The target was a Sel1 repeat family protein from Gammaproteobacteria.

Target sequence: MTSAKTALLFATSLTAFTTLAGQPLPAPTASSELSYEAYVSSTKPIKCLYGYAAEKVGDHDAAIAIFEDCIERFNSVYSMIWLAQIYDTGVGIPRDERKATALMRRGALTDDEAGYSALAKYHYGIALIEGKGTAVDRTAGINWLKKASAAGVEEATSYLDTLN

Starting minibinder sequence: SEFQKLVDDVFDVLSAAARADKFNSSLETFQALSEALKDANSKLVDFFDANEDELSKAERKEYYSLQQFVDFFLEEMAEIIEQKEEAAQ

Predicted complex (target, then binder):
Amino acid sequence: MTSAKTALLFATSLTAFTTLAGQPLPAPTASSELSYEAYVSSTKPIKCLYGYAAEKVGDHDAAIAIFEDCIERFNSVYSMIWLAQIYDTGVGIPRDERKATALMRRGALTDDEAGYSALAKYHYGIALIEGKGTAVDRTAGINWLKKASAAGVEEATSYLDTLN
Amino acid sequence: SEFQKLVDDVFDVLSAAARADKFNSSLETFQALSEALKDANSKLVDFFDANEDELSKAERKEYYSLQQFVDFFLEEMAEIIEQKEEAAQ
Repeated sequence: MTSAKTALLFATSLTAFTTLAGQPLPAPTASSELSYEAYVSSTKPIKCLYGYAAEKVGDHDAAIAIFEDCIERFNSVYSMIWLAQIYDTGVGIPRDERKATALMRRGALTDDEAGYSALAKYHYGIALIEGKGTAVDRTAGINWLKKASAAGVEEATSYLDTLN
Repeated sequence: SEFQKLVDDVFDVLSAAARADKFNSSLETFQALSEALKDANSKLVDFFDANEDELSKAERKEYYSLQQFVDFFLEEMAEIIEQKEEAAQ
């Protein structure tokens, strides 16, 4: 069954689901991604988990396309954080710290039910302190980390402890 | 509907697993999420097997897509669990 998982992610070209039941599912209409159109009625970022799957197997083109669509359609903070990480690491795409930090800022300013905004606050705070993709602003960065820590992001609490 | 509730229960676990991965959660958390995913999905599978003829074409398509997604997540969590077990050695 093994390469079905690899094929699922290579089938960011869309028809990976042929391993079920022996009958191909209809191709996703108008969608170029992992059939996330089947989840179009949901307003939650959970639908963007197909981008997560693509990124985990290194299909960065598919992951980027899915996350961009989710950001546009659903203002998905989950997708903002993942796309920011792709730009920050530069694996499979040229590194772009400015785009990464801009996405983290947007996520930090967007509330969400799953708590990803708190994680975005953490990453944006670090970017401000370290001057990654933005001018250094240590005071603003610390304030963002305090918000992330108050929201339960342990990494933010740990980072703040290292500053004292 | 009961079908949609069961689908939503599976997605809740998948979302928690993706969050746990992003937050680099503990071995114990991933073990619990793997069991929770199997449990939630088994209820969905049982419902589907008993009621397939009463489901719409769209619902059946959603079910099959979700089963592939569940398989992917179970395998990813198994790899994460293995890595965390090795790190604890």

All structures and binding changes described here were computed, not measured.

## Mutant 1: positions 62 and 69

With the binder swaps E62→F and F69→G, both in helix 3, computed binding went down. In the starting design, F69 had rested against target L49, Y50 and A53, while E62 had no stable partner. The mutant could not be placed reliably, so the cost of removing the ring from that patch could only be inferred.

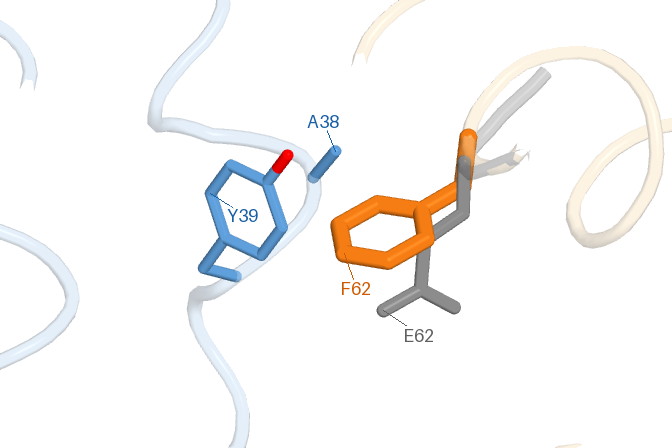
E62→F overlaid on the earlier pose near target A38 and Y39, with the old side chain gray, the new one orange and target residues blue. The close-ups each come from a single predicted structure, whose polar contacts are dashed; the text counts only contacts that most of the models share.

## Mutant 2: positions 14, 19 and 62

L14→I, R19→L and E62→D together lowered computed binding. In binder helix 1, L14 had grazed target L49, and R19 had hydrogen-bonded to the backbone of target A114 while lying against Y116. A leucine side chain cannot make that bond, but no dependable pose was available to check this explanation.

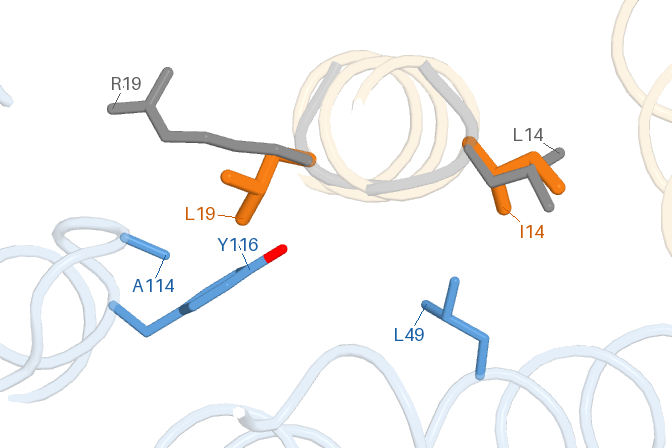
R19→L and L14→I overlaid on the earlier pose, with target L49, A114 and Y116.

## Mutant 3: positions 11, 19 and 69

Computed binding fell with F11→L, R19→M and F69→Y. All three original residues had touched the target, F11 at target I46. The mutant's placement was uncertain, and no single swap could be blamed.

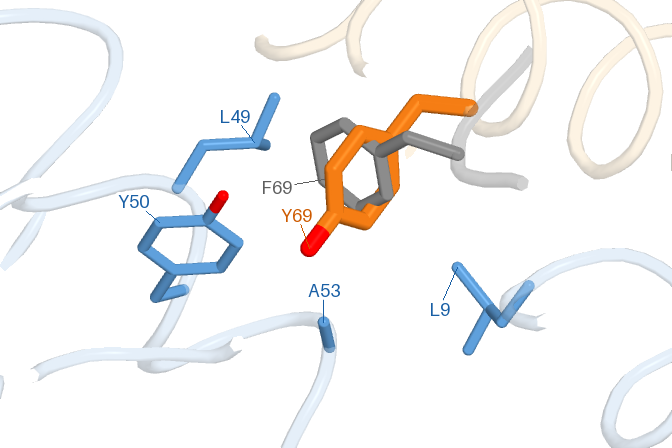
F69→Y with target L49, Y50 and A53.

## Mutant 4: positions 11, 66 and 69

F11→I, L66→G and F69→K sent computed binding down, leaving the starting design as the running best. Lysine may have brought a charge onto the largely nonpolar target patch beneath F69, and glycine may have loosened helix 3. No trustworthy pose emerged to support either idea.

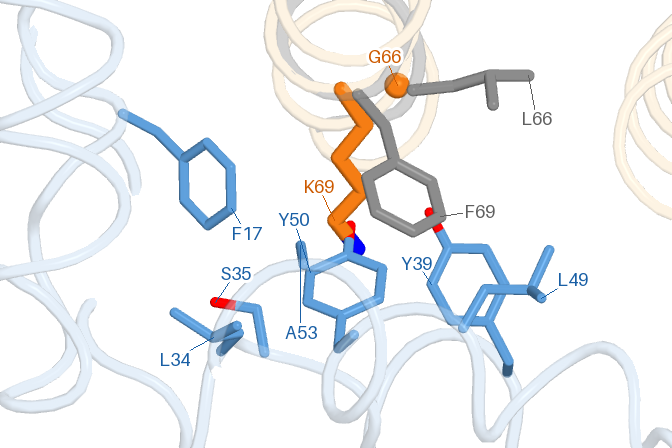
F69→K and L66→G overlaid on the earlier pose, with target Y39, L49, Y50 and A53.

## Mutant 5: positions 11 and 69

With F11→E and F69→L, computed binding went up sharply, and this mutant became the running best. E11 kept the contact with target I46 and added a salt bridge to target K44. The smaller L69 still met target L49 and Y50, but no longer A53.

The binder also shifted, gaining a backbone hydrogen bond from its S65 to target Y50 and a salt bridge from its E76 to target K56, while its K22 left target L119. Both the charge pairing and the new seating may have helped.

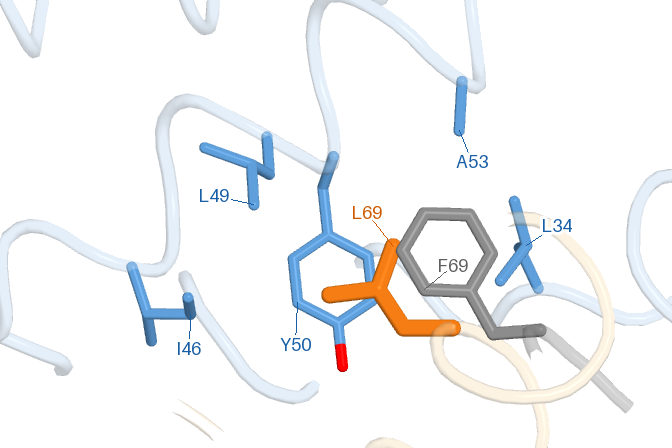
F69→L with target I46, L49, Y50 and A53.

## Mutant 6: position 19

R19→F drove computed binding far below the running best. The ring lay against target A114, G115 and Y116 and kept a backbone hydrogen bond to Y116, but arginine's bond to the A114 backbone disappeared and the binder moved. Nonpolar contact apparently could not replace that polar anchor.

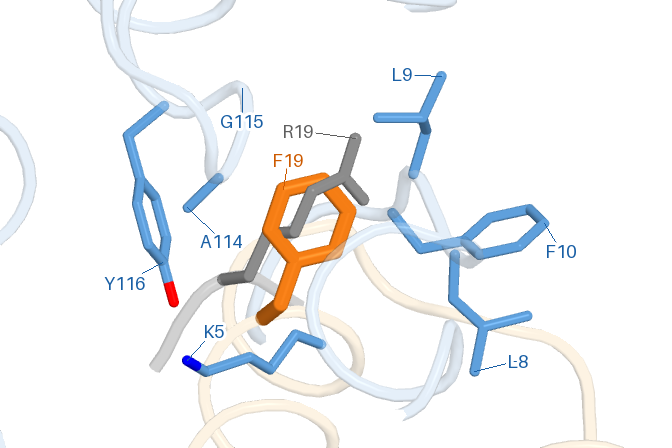
R19→F with target A114, G115 and Y116.

## Mutant 7: positions 23, 72 and 75

After F23→H, F72→L and E75→K, computed binding dropped steeply. F23 had covered target G115, Y116 and L119, whereas the more polar histidine found no lasting contact. F72 had spanned target Y52, A53 and K56, of which leucine kept only A53. Position 75 had no steady partner either way. Binder R19 also lost its bond to target A114, so the damage seemed to involve both helices.

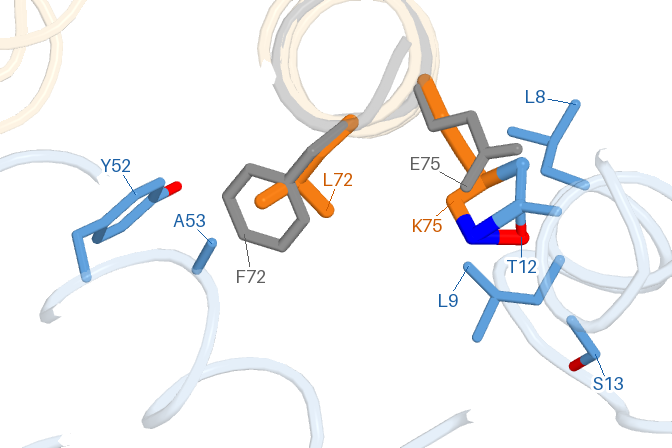
F72→L and E75→K with target Y52 and A53, the old binder overlaid on the new pose.

## Mutant 8: positions 14 and 66

L14→K and L66→I caused a large fall in computed binding. L14 had lightly touched target I46 and L49, and L66 had brushed target Y50. A charge beside those hydrophobic residues could have been costly, although the mutant's pose was too uncertain to tell.

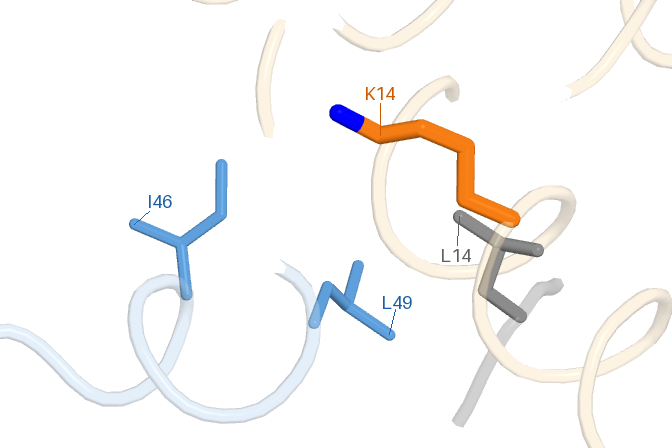
L14→K with target I46 and L49.

## Mutant 9: position 18

Computed binding went down heavily with A18→W. Alanine's methyl group had nestled against target L49 and Y78. The mutant had no reliable placement, plausibly because tryptophan was too bulky for that space.

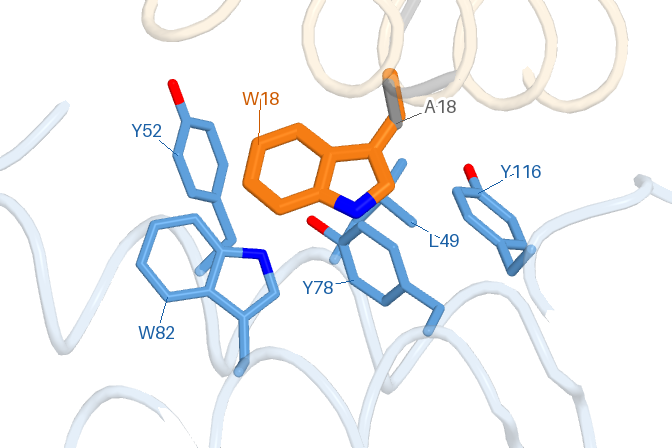
A18→W overlaid on the earlier pose, with target L49, Y52, Y78, W82 and Y116.

## Mutant 10: positions 11, 68 and 72

E11→T, Q68→L and F72→L left computed binding about level and were not kept. T11 stayed against target I46 without the K44 salt bridge, L68 left target L34, and L72 held target Y52 and A53 but not K56. Binder D21 also lost its hydrogen bond to target Y52. The contacts did not explain why these losses were tolerated.

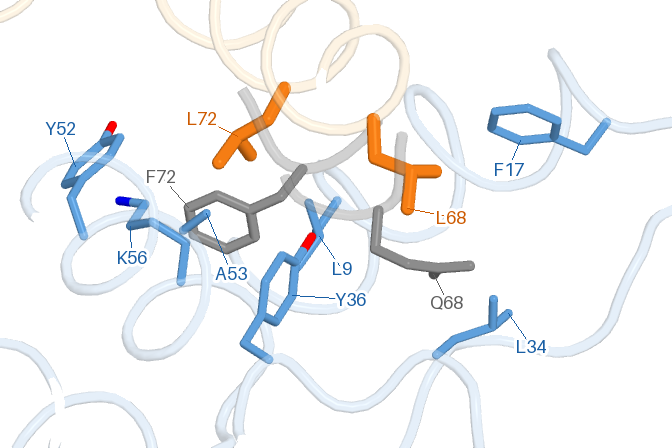
F72→L and Q68→L with target L34, Y36, Y52, A53 and K56.

## Mutant 11: position 15

S15→Q raised computed binding and joined the running best. Serine had only skimmed target I46, L49 and Y116, while the longer glutamine settled against I46 and L49. As the pose adjusted, binder L14 and L69 also closed onto target I46, although binder Q68 left target L34. Fuller coverage of I46 was a likely source of the gain.

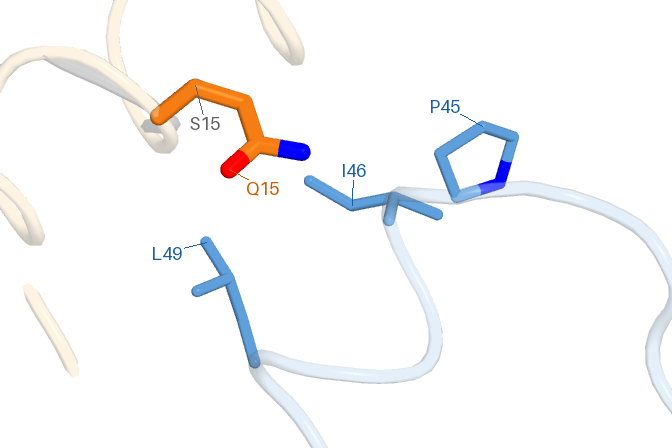
S15→Q with target P45, I46 and L49, the old binder overlaid on the new pose.

## Mutant 12: position 22

Computed binding was essentially unchanged by K22→A, and the running best stood. Lysine had reached target Y78, W82, Y116 and L119, while alanine touched only Y116. The lysine's broad contact therefore seemed to bring little net benefit.

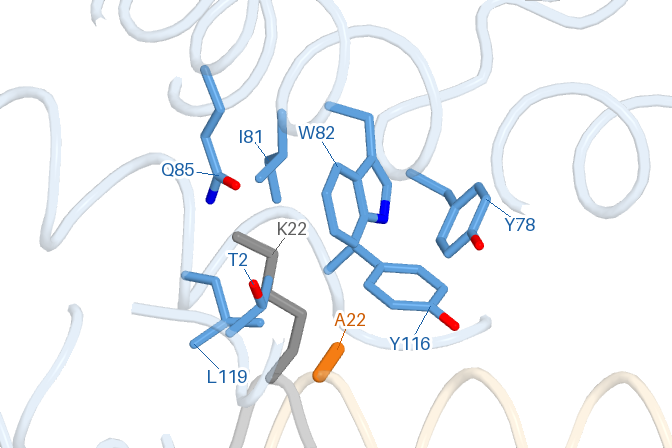
K22→A with target Y78, W82, Y116 and L119.

## Mutant 13: positions 11, 22 and 83

E11→G, K22→Y and Q83→W pushed computed binding far down. G11 gave up the salt bridge to target K44, which paired with binder D8 instead, and hardly reached target I46. Y22 lay against target I81, W82 and L119, and position 83 remained without a stable contact. Glycine may have weakened helix 1 and its hold on I46, but its effect was not isolated.

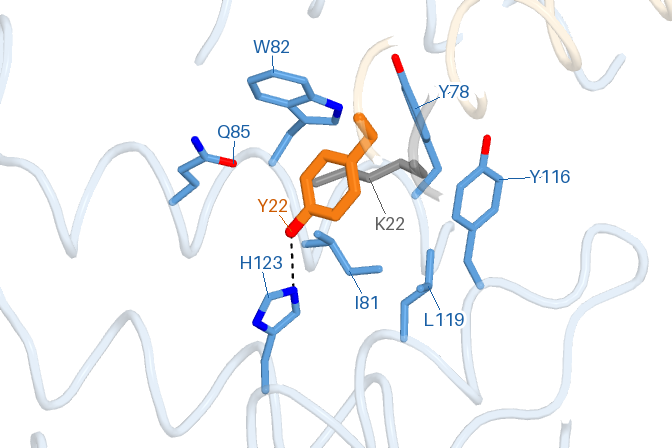
K22→Y with target I81, W82 and L119.

## Mutant 14: position 69

The reversal L69→F cut computed binding sharply. Leucine had fitted against target I46, L49 and Y50, whereas the ring met Y39, Y50 and A53. Backbone hydrogen bonds from binder S65 and L66 to target Y50 vanished, as did the bond from binder D21 to target Y52. This single swap showed that leucine mattered, probably because its size let helix 3 sit snugly against Y50.

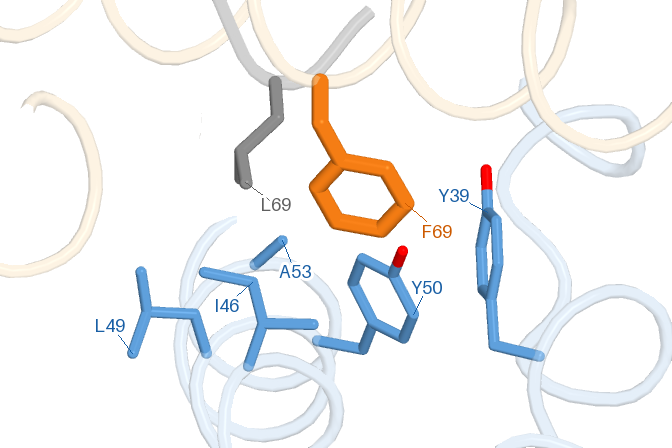
L69→F with target Y39, I46, L49, Y50 and A53.

## Mutant 15: positions 65, 73 and 83

Computed binding declined with S65→E, F73→L and Q83→D. E65 preserved serine's contacts with target Y39 and Y50, and position 83 still had no steady partner. F73 had pressed against target L49 and Y52, but leucine only grazed Y52. That lost packing was a plausible cause, though binder Q15 also left target L49 and binder L66 lost its bond to target Y50.

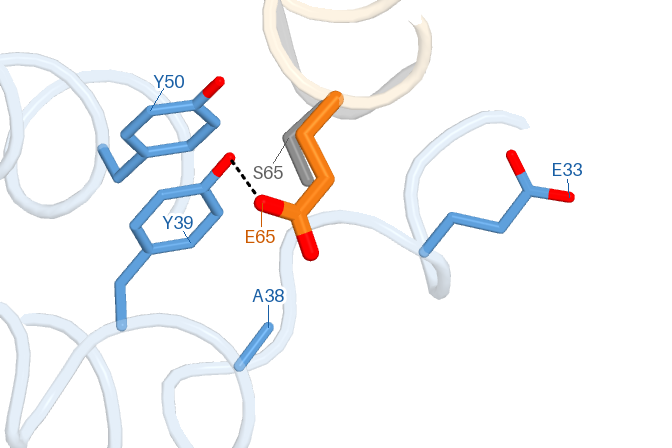
S65→E with target Y39 and Y50.

## Mutant 16: positions 21, 22 and 67

With D21→I, K22→A and Q67→R, computed binding went up, and all three were kept. I21 traded a hydrogen bond to target Y52 for nonpolar contact with it. Binder E76 also came against Y52, while binder Q15 slipped off target L49. A22 touched only target Y116, and position 67 had no stable contact before or after. Since K22→A alone had been neutral, isoleucine was the likeliest contributor, though it was never tested separately.

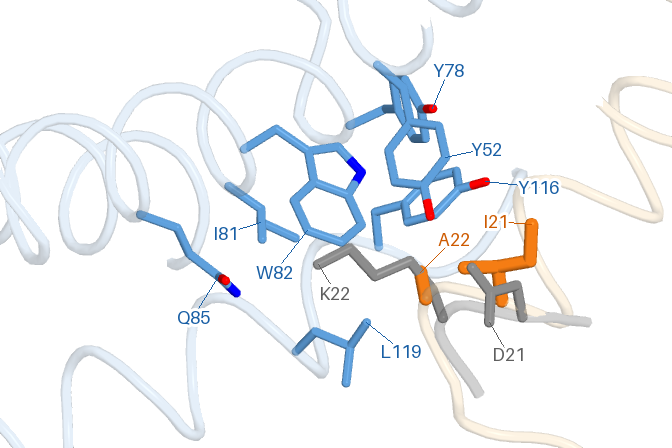
K22→A and D21→I with target Y52, Y78, W82 and Y116.

## The final design and what the target wants

Mutant 16 was the best overall, with computed binding far above the start. It carried F11→E, S15→Q, D21→I, K22→A, Q67→R and F69→L.

Final sequence: SEFQKLVDDVEDVLQAAARAIAFNSSLETFQALSEALKDANSKLVDFFDANEDELSKAERKEYYSLRQLVDFFLEEMAEIIEQKEEAAQ

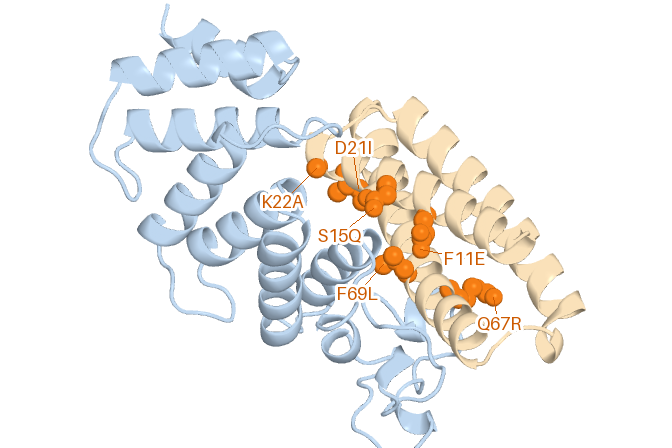
The final complex, with the target pale blue, the binder pale orange and side chains that differ from the start as orange spheres.

On binder helix 1, the predictions favored a small residue at 18 against target L49 and Y78, arginine at 19 to bond with the target A114 backbone, and glutamine over serine at 15 to reach target I46. Combined swaps gave weaker support for glutamate at 11 near target K44 and for hydrophobic residues at 14, 21 and 23, facing target I46, Y52 and Y116 respectively. Position 22 did not need a long side chain.

On helix 3, the clearest preference was leucine over phenylalanine at 69, against target I46, L49 and Y50. Binder F73 seemed worth keeping beside target L49 and Y52, and binder E76 supplied a salt bridge to target K56. Leucine at 72 was tolerated in one of two combinations.

The predictions disfavored aromatic rings at 18, 19 and 69. Less certainly, they also argued against lysine at 14 or 69 and glycine within either contacting helix.